We start with a 75-residue minibinder that lays its third helix against a bacterial DUF3037 domain-containing protein, with its first and fourth helices touching at the edges. None of these binders has been made or assayed, so every structure and every effect on binding is a prediction.

Here is the target: MAELFEYALVRVVPRVERGECMNVGVLLWCQGAGYLELRCLLDGDRLAALDPFLDLGAVRTHLDALHKVCVGGPAAGAAGVMSPGERFRWLTAPRSTVVQTSPVHTGVTADPAAELDHLVDVLVDRQRPPGGTAG

And here is the starting binder: GKMTLKELLKKFEKQIEEVLKNLSPEQRKVYKKYFKKAAEVAVERGDETLFLEFLIFASVMPPGEFEKFMDRLLQ

Backbone model:
Amino acid sequence: MAELFEYALVRVVPRVERGECMNVGVLLWCQGAGYLELRCLLDGDRLAALDPFLDLGAVRTHLDALHKVCVGGPAAGAAGVMSPGERFRWLTAPRSTVVQTSPVHTGVTADPAAELDHLVDVLVDRQRPPGGTAG
Amino acid sequence: GKMTLKELLKKFEKQIEEVLKNLSPEQRKVYKKYFKKAAEVAVERGDETLFLEFLIFASVMPPGEFEKFMDRLLQ
């Protein structure tokens, strides 16, 4: 059964005022499947090439915190009282931090987990050529 | 619209209660250090997401990393 989903790219913006960024993950919300998941692929060498003064440890800590919010429940701290949809809206809200998201995009899928893997492969993992995999 | 400090705190009272239940002593120390400033900056900037970010990250980041994050966020 095909379900509507929403996604955003997760980006590292080393100097927020400059706006230069690199995609490091995908956040996907599929309400019909109850699926909220963040998948990250962090390439330290590429990030260092973008900004050699970037604190990669701080980036990893921030991404780990966002992943806990995605999981929800006790691990999510104050976000544990929020529904998955509310957590998705907070996770994708515009902000001026080093870790940000893109605008939200939509699509239709019968398999949100496979869709998330596909989006990471196409939009984040630059070691894979653009493929003709149907979504 | 821009909300008052009182309205901000009322809006997030459940999240405030939840975060306070589970903070370690070290996390609580950092939470108390930044609570007033985070709320004031959120009101000044009209940015509720900033205050919720403070509440959420107080318990999900290690205290030292949370302090660095807050210093950067509030500058």

On the binder's third helix, Leu52, Glu53, Ile56 and Phe57 gather around the target's Trp90, and Glu53 also forms a salt bridge with target Arg95. Further along, Val60 meets the target's Ala65, Lys68 and Ala76. From the first helix, Gln15 and Glu18 rest against target Ala78 and Val81, while the fourth helix reaches target Thr61, His62 and Thr97. Every swap is in the binder, and each candidate is built on the running best and compared with it.

Our first candidate is I56Y+F69N. Ile56 lies against the target's Ala78, Ala79 and Trp90, and Phe69 against its His62 and Thr97. Predicted affinity falls sharply, so we keep the starting design. Tyr56 reaches target Met82 and Trp90 but leaves both alanines, and Asn69 only grazes His62. Two hydrophobic contacts are disturbed at once, and either could account for the loss.

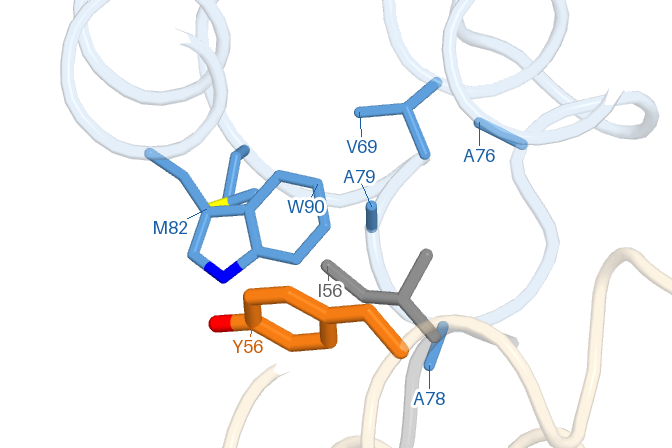
I56Y beside target Ala78, Ala79, Met82 and Trp90, with the old side chain in gray, the new one in orange and target residues in blue. Here and below, any dashes link polar atoms that lie close in one sampled model; the text counts only contacts that most of the models share.

Next comes F57Y+S59D. Phe57 sits among the target's His62, Ala65, Leu66 and Trp90, while Ser59 skims its Gly77 and Ala78. Predicted affinity hardly moves, and the pair is set aside. Tyr57 keeps the same neighbors and adds a hydrogen bond to His62, and Asp59 settles against Gly77. The new bond may only repay the cost of taking a hydroxyl out of water.

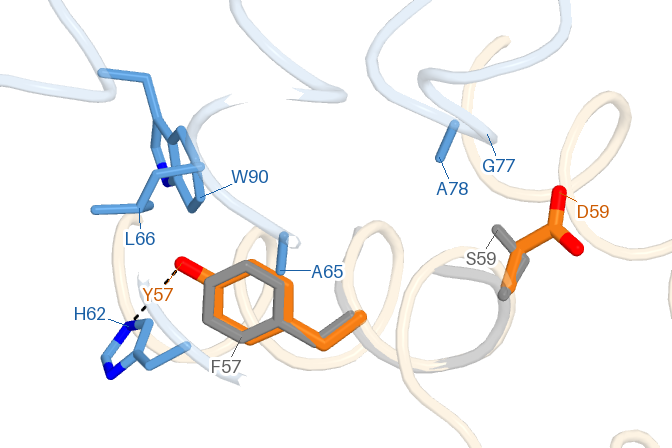
F57Y+S59D with target His62, Ala65, Leu66, Gly77 and Trp90.

Now consider Q15D+E53N, which replaces the glutamine on target Ala78 and Val81 and the glutamate on target Trp90 and Arg95. This is computed to be strongly unfavorable. The binder adopts a different pose, with Asp15 hydrogen-bonding to the target's His62 and Val98 backbone, and Asn53 faintly touching its Ala65 and Val69. Losing the Arg95 salt bridge may help unseat the original arrangement, and fresh hydrogen bonds need not mean a better interface.

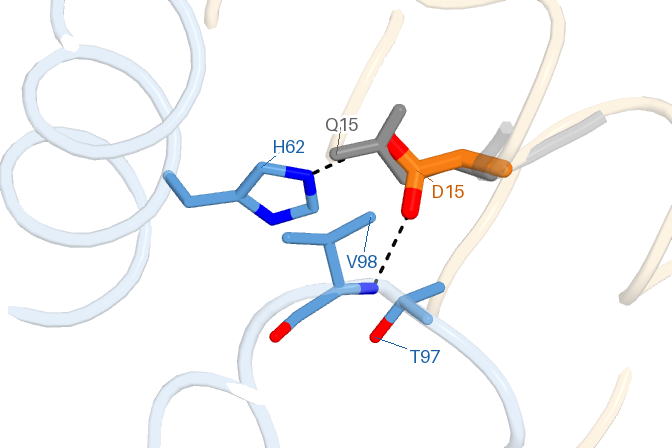
Q15D near target His62, Thr97 and Val98, with the old binder laid onto the new pose.

Q15R+R72Q changes that same glutamine, along with a fourth-helix arginine that brushes target Pro14 and Val98. Here predicted affinity falls. Neither new side chain finds a lasting partner, and the binder's Glu18 loses target Val81. A plausible reading is that the first helix now covers its small nonpolar patch less well.

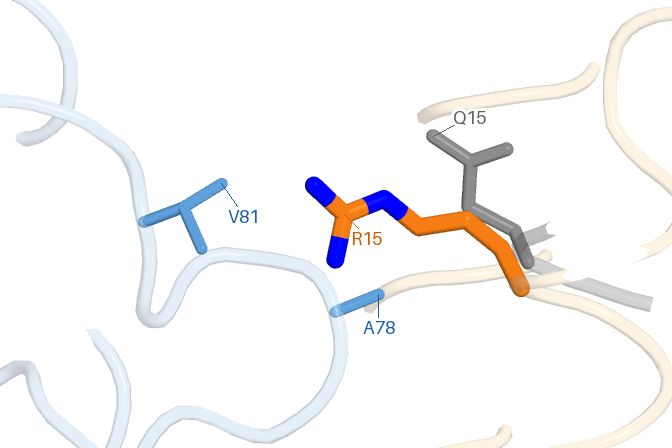
Q15R with target Ala78 and Val81, the old binder superimposed on the new pose.

In Q15I+L55P, Gln15 is swapped together with Leu55, a third-helix residue just within reach of target Ala78. The combination is computed to be very unfavorable. Neither replacement holds a target contact, and the binder's Met61 leaves target His62. Proline lacks the backbone hydrogen a helix needs, so distortion of the main binding helix is a likely cause, though Ile15 may contribute.

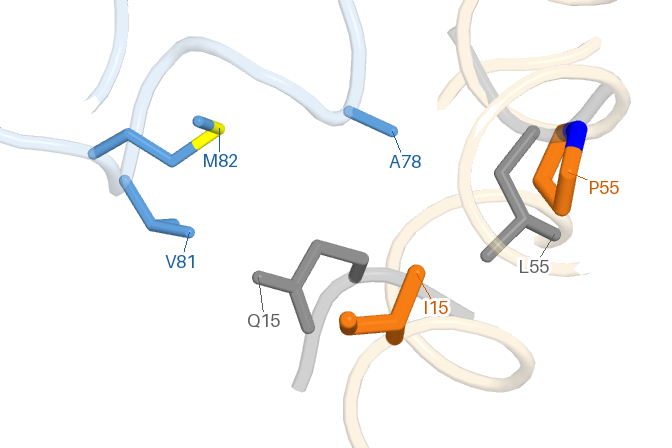
Q15I+L55P alongside target Ala78, Val81 and Met82.

Still on the starting design, we come to V60F+E65S. Val60 touches the target's Ala65, Lys68 and Ala76, with a backbone hydrogen bond to that lysine, and Glu65 leans on target Thr61. Predicted affinity falls. Phe60 spreads onto target Val69, Ala75 and Gly77 as well, but the binder's Ile56 and Met61 give up some packing, and Ser65 lets go of Thr61. The ring may be bulky enough to displace its neighbors.

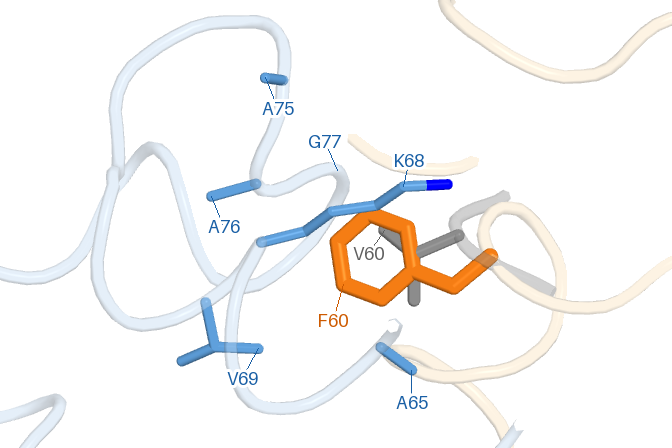
V60F among target Ala65, Lys68, Val69, Ala75, Ala76 and Gly77.

What about Q15M+T49F? Gln15 rests on target Ala78 and Val81, and Thr49 scarcely reaches the target's Trp90, Ala93 and Arg95. Predicted affinity rises, and this becomes the running best. Phe49 lies against the residues that threonine only approached, while Met15 keeps Ala78. The binder's Glu53 gains a hydrogen bond to Trp90, and its Val19 meets Ala78. An aromatic ring filling spare room is an appealing explanation, but we cannot separate the two swaps.

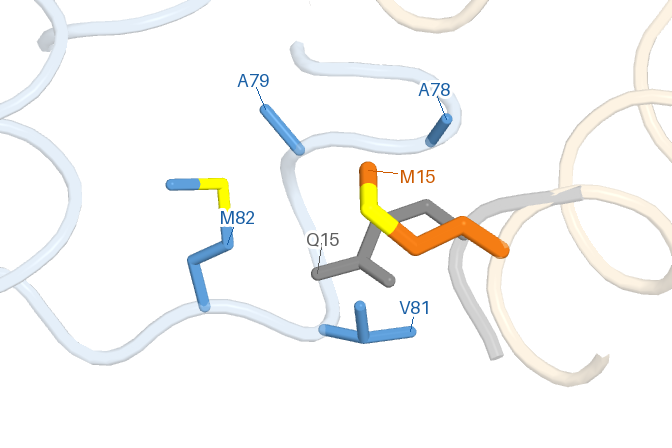
Q15M next to target Ala78, Ala79, Val81 and Met82.

With Met15 and Phe49 carried forward, the next candidate is V19Y+N22Q. Val19 touches target Ala78, and Asn22 is at the fringe of target Gly77. Predicted affinity stays about level, and neither swap is kept. Tyr19 still meets only Ala78, and Gln22 makes glancing contact with target Pro74 and Gly77. The larger side chains seem to find little more to cover.

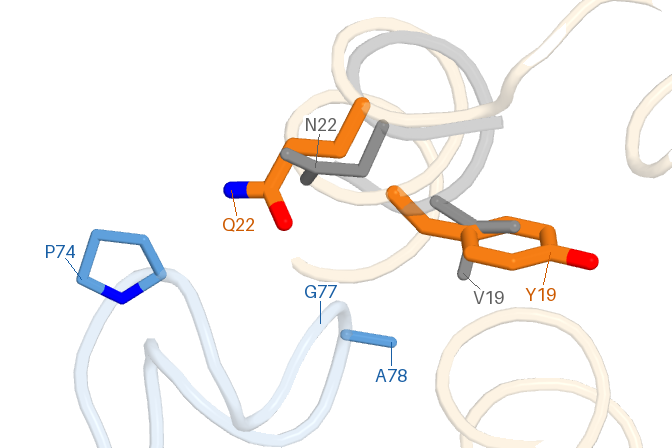
V19Y+N22Q with target Pro74, Gly77 and Ala78.

K37R+E65V involves a second-helix lysine with no stable target contact and the glutamate beside target Thr61. The pair is computed to be roughly neutral, so the running best stands. Arg37 remains out of contact and Val65 still touches Thr61, which suggests that this contact does not require a charge.

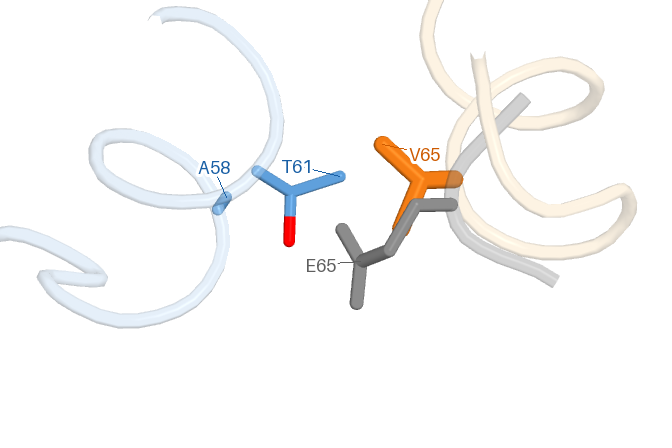
E65V beside target Ala58 and Thr61.

Then we have A39V+V60L. Ala39, in the second helix, has no regular partner on the target, while Val60 faces target Ala65, Lys68 and Ala76. These swaps are computed to be favorable, and both enter the running best. Leu60 keeps those neighbors without the backbone hydrogen bond, and the binder's Met61 regains a contact with target Thr61. Leucine's extra reach may fill the site more snugly, although Val39, still off the interface, could act through the binder's own fold.

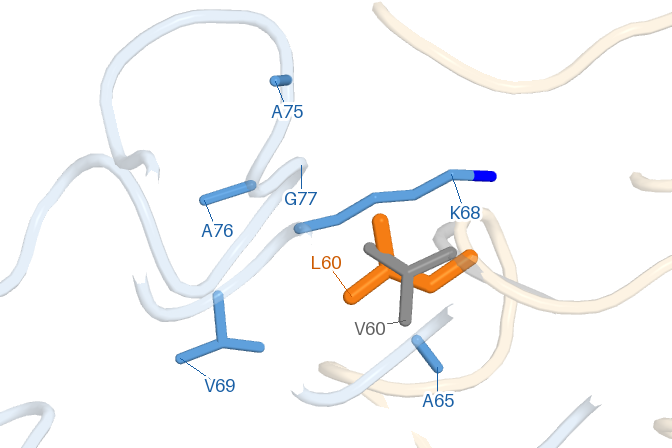
V60L amid target Ala65, Lys68, Val69 and Ala76.

From there we try E18V+F69Y. Glu18 lies on target Ala78 and Val81, and Phe69 at this point touches only target His62. There is no clear change in predicted affinity, and we leave both behind. Val18 shifts to target Gly77 and Ala78, and Tyr69 adds target Thr97, but a salt bridge between the binder's Lys68 and the target's Asp55 disappears. Gains and losses may simply cancel.

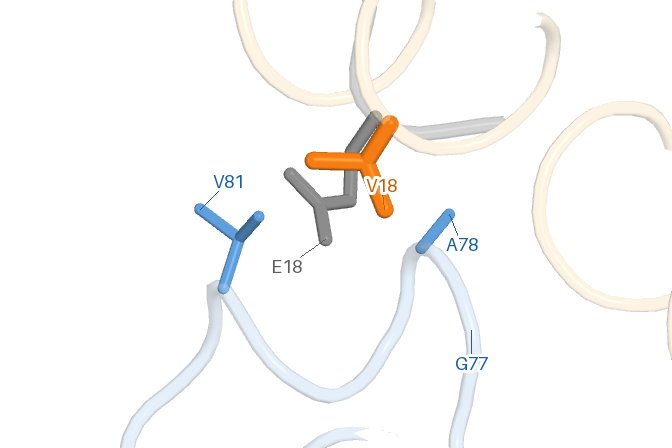
E18V near target Gly77, Ala78 and Val81.

E18K+L60N takes the same glutamate, plus the leucine on target Ala65, Lys68 and Ala76. Predicted affinity falls steeply. Asn60 hydrogen-bonds to the Ala76 backbone but keeps its packing only with Ala65, and Lys18 moves to target Gly77. The binder also loses its hydrogen bond to target Trp90 and its salt bridge to target Asp55. A polar amide is probably a poor substitute for leucine on this largely nonpolar surface, though the charge reversal may matter too.

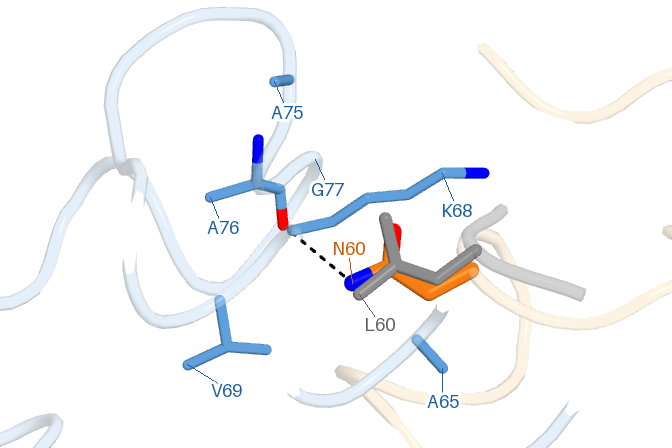
L60N with target Ala65, Lys68, Ala76 and Gly77.

Turn now to E18L+F49Y, changing Glu18 on target Ala78 and Val81, and Phe49 on target Trp90, Ala93 and Arg95. Predicted affinity is essentially unchanged, and so the running best stays. Leu18 makes only light contact. Tyr49 holds Trp90 and Ala93, and its backbone hydrogen-bonds to Trp90 as the binder's Glu53 stops doing so. Either aromatic ring appears acceptable here.

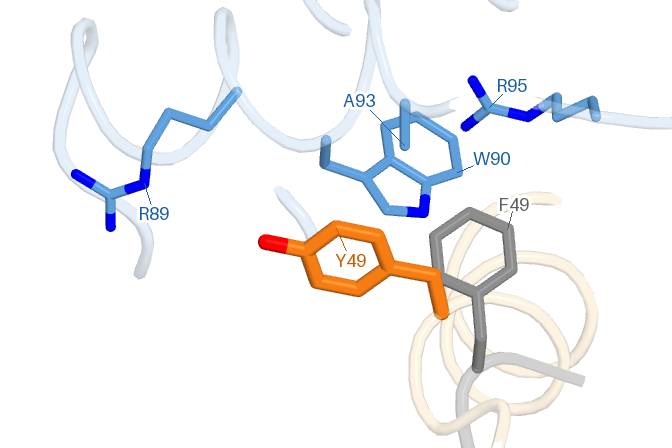
F49Y beside target Arg89, Trp90, Ala93 and Arg95.

In L60P+K68A, we need to keep two lysines apart. Leu60 touches the target's Lys68, Ala65 and Ala76, whereas the binder's own Lys68 pairs with target Asp55. The candidate is computed to be unfavorable. Pro60 recovers the backbone hydrogen bond to the target's lysine but loses Ala76, and Ala68 cannot form the salt bridge. Reduced packing, proline's rigid backbone and the missing charge pair could each play a part.

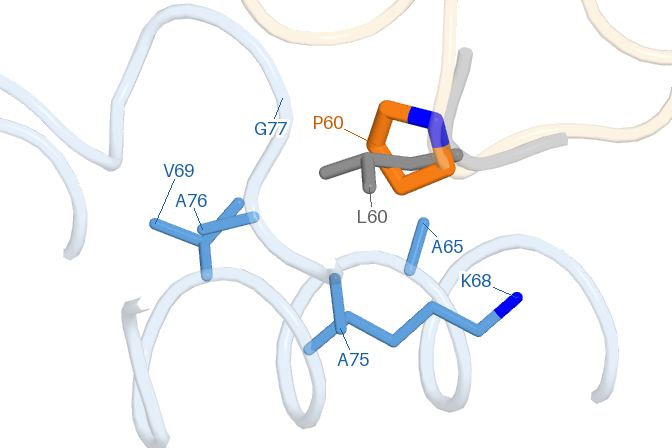
L60P among target Ala65, Lys68, Val69 and Ala76.

I56Q+K68R alters the isoleucine on target Ala79 and Trp90, along with the binder lysine paired with target Asp55. We see a large fall in predicted affinity. Gln56 keeps those neighbors, adds target Ala78 and hydrogen-bonds to the Ala79 backbone. Yet Arg68 hardly reaches Asp55, the binder's Glu18 loses its packing, and its Glu53 loses the bond to Trp90. Burying an amide beside tryptophan may cost more than it returns, though the lost salt bridge clouds that inference.

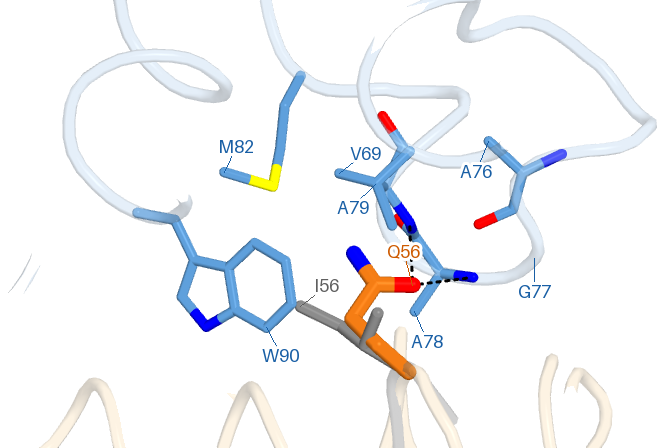
I56Q surrounded by target Ala78, Ala79, Met82 and Trp90.

E18Q+E65D changes two glutamates, one on target Ala78 and Val81, the other on target Thr61 and near the like charge of target Asp55. Predicted affinity holds roughly steady, and the pair is not adopted. Gln18 keeps the same contacts, while Asp65 hydrogen-bonds to Thr61 and no longer crowds Asp55. The contacts do not explain why that brings no gain.

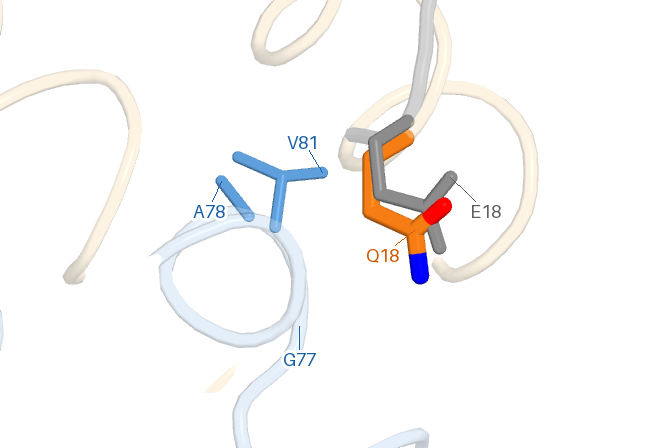
E18Q next to target Gly77, Ala78 and Val81.

The best design overall therefore carries Q15M+A39V+T49F+V60L. Its predicted affinity is far above that of the start, and its interface is modelled with confidence.

Here is its sequence: GKMTLKELLKKFEKMIEEVLKNLSPEQRKVYKKYFKKAVEVAVERGDEFLFLEFLIFASLMPPGEFEKFMDRLLQ

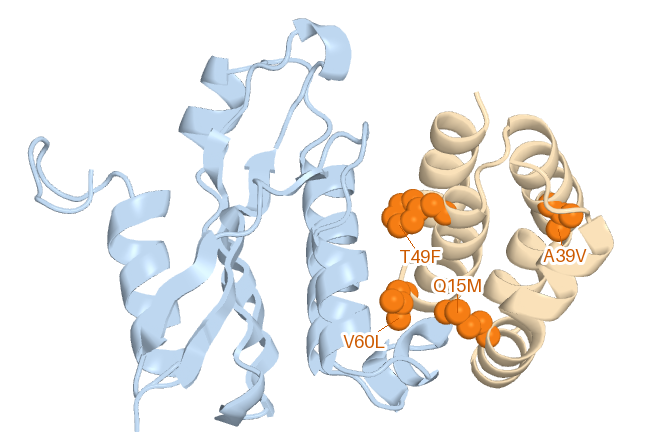
The whole final complex, with the target in pale blue, the binder in pale orange and the side chains that differ from the start as orange spheres.

So what does this target want? Remembering that the swaps all come in pairs, the predictions favor an unbroken third helix presenting a hydrophobic face around target Trp90. On the binder, that means an aromatic ring at 49 and at 57, where phenylalanine and tyrosine fare similarly, isoleucine at 56 beside the unvaried Leu52, and a medium aliphatic side chain such as leucine at 60. They also favor keeping the binder's Glu53 opposite target Arg95, and its Lys68 opposite target Asp55.

At the edges, the predictions favor the design with methionine at binder position 15, over target Ala78 and Val81, while positions 18, 19 and 65 accept some variety with little effect. The swaps to avoid, on this evidence, are proline in the third helix, polar amides or large rings at 56 and 60, and charged residues at 15. An added hydrogen bond is no assurance of higher predicted affinity here, and the designs that do best combine well-fitted nonpolar packing with intact charge pairs.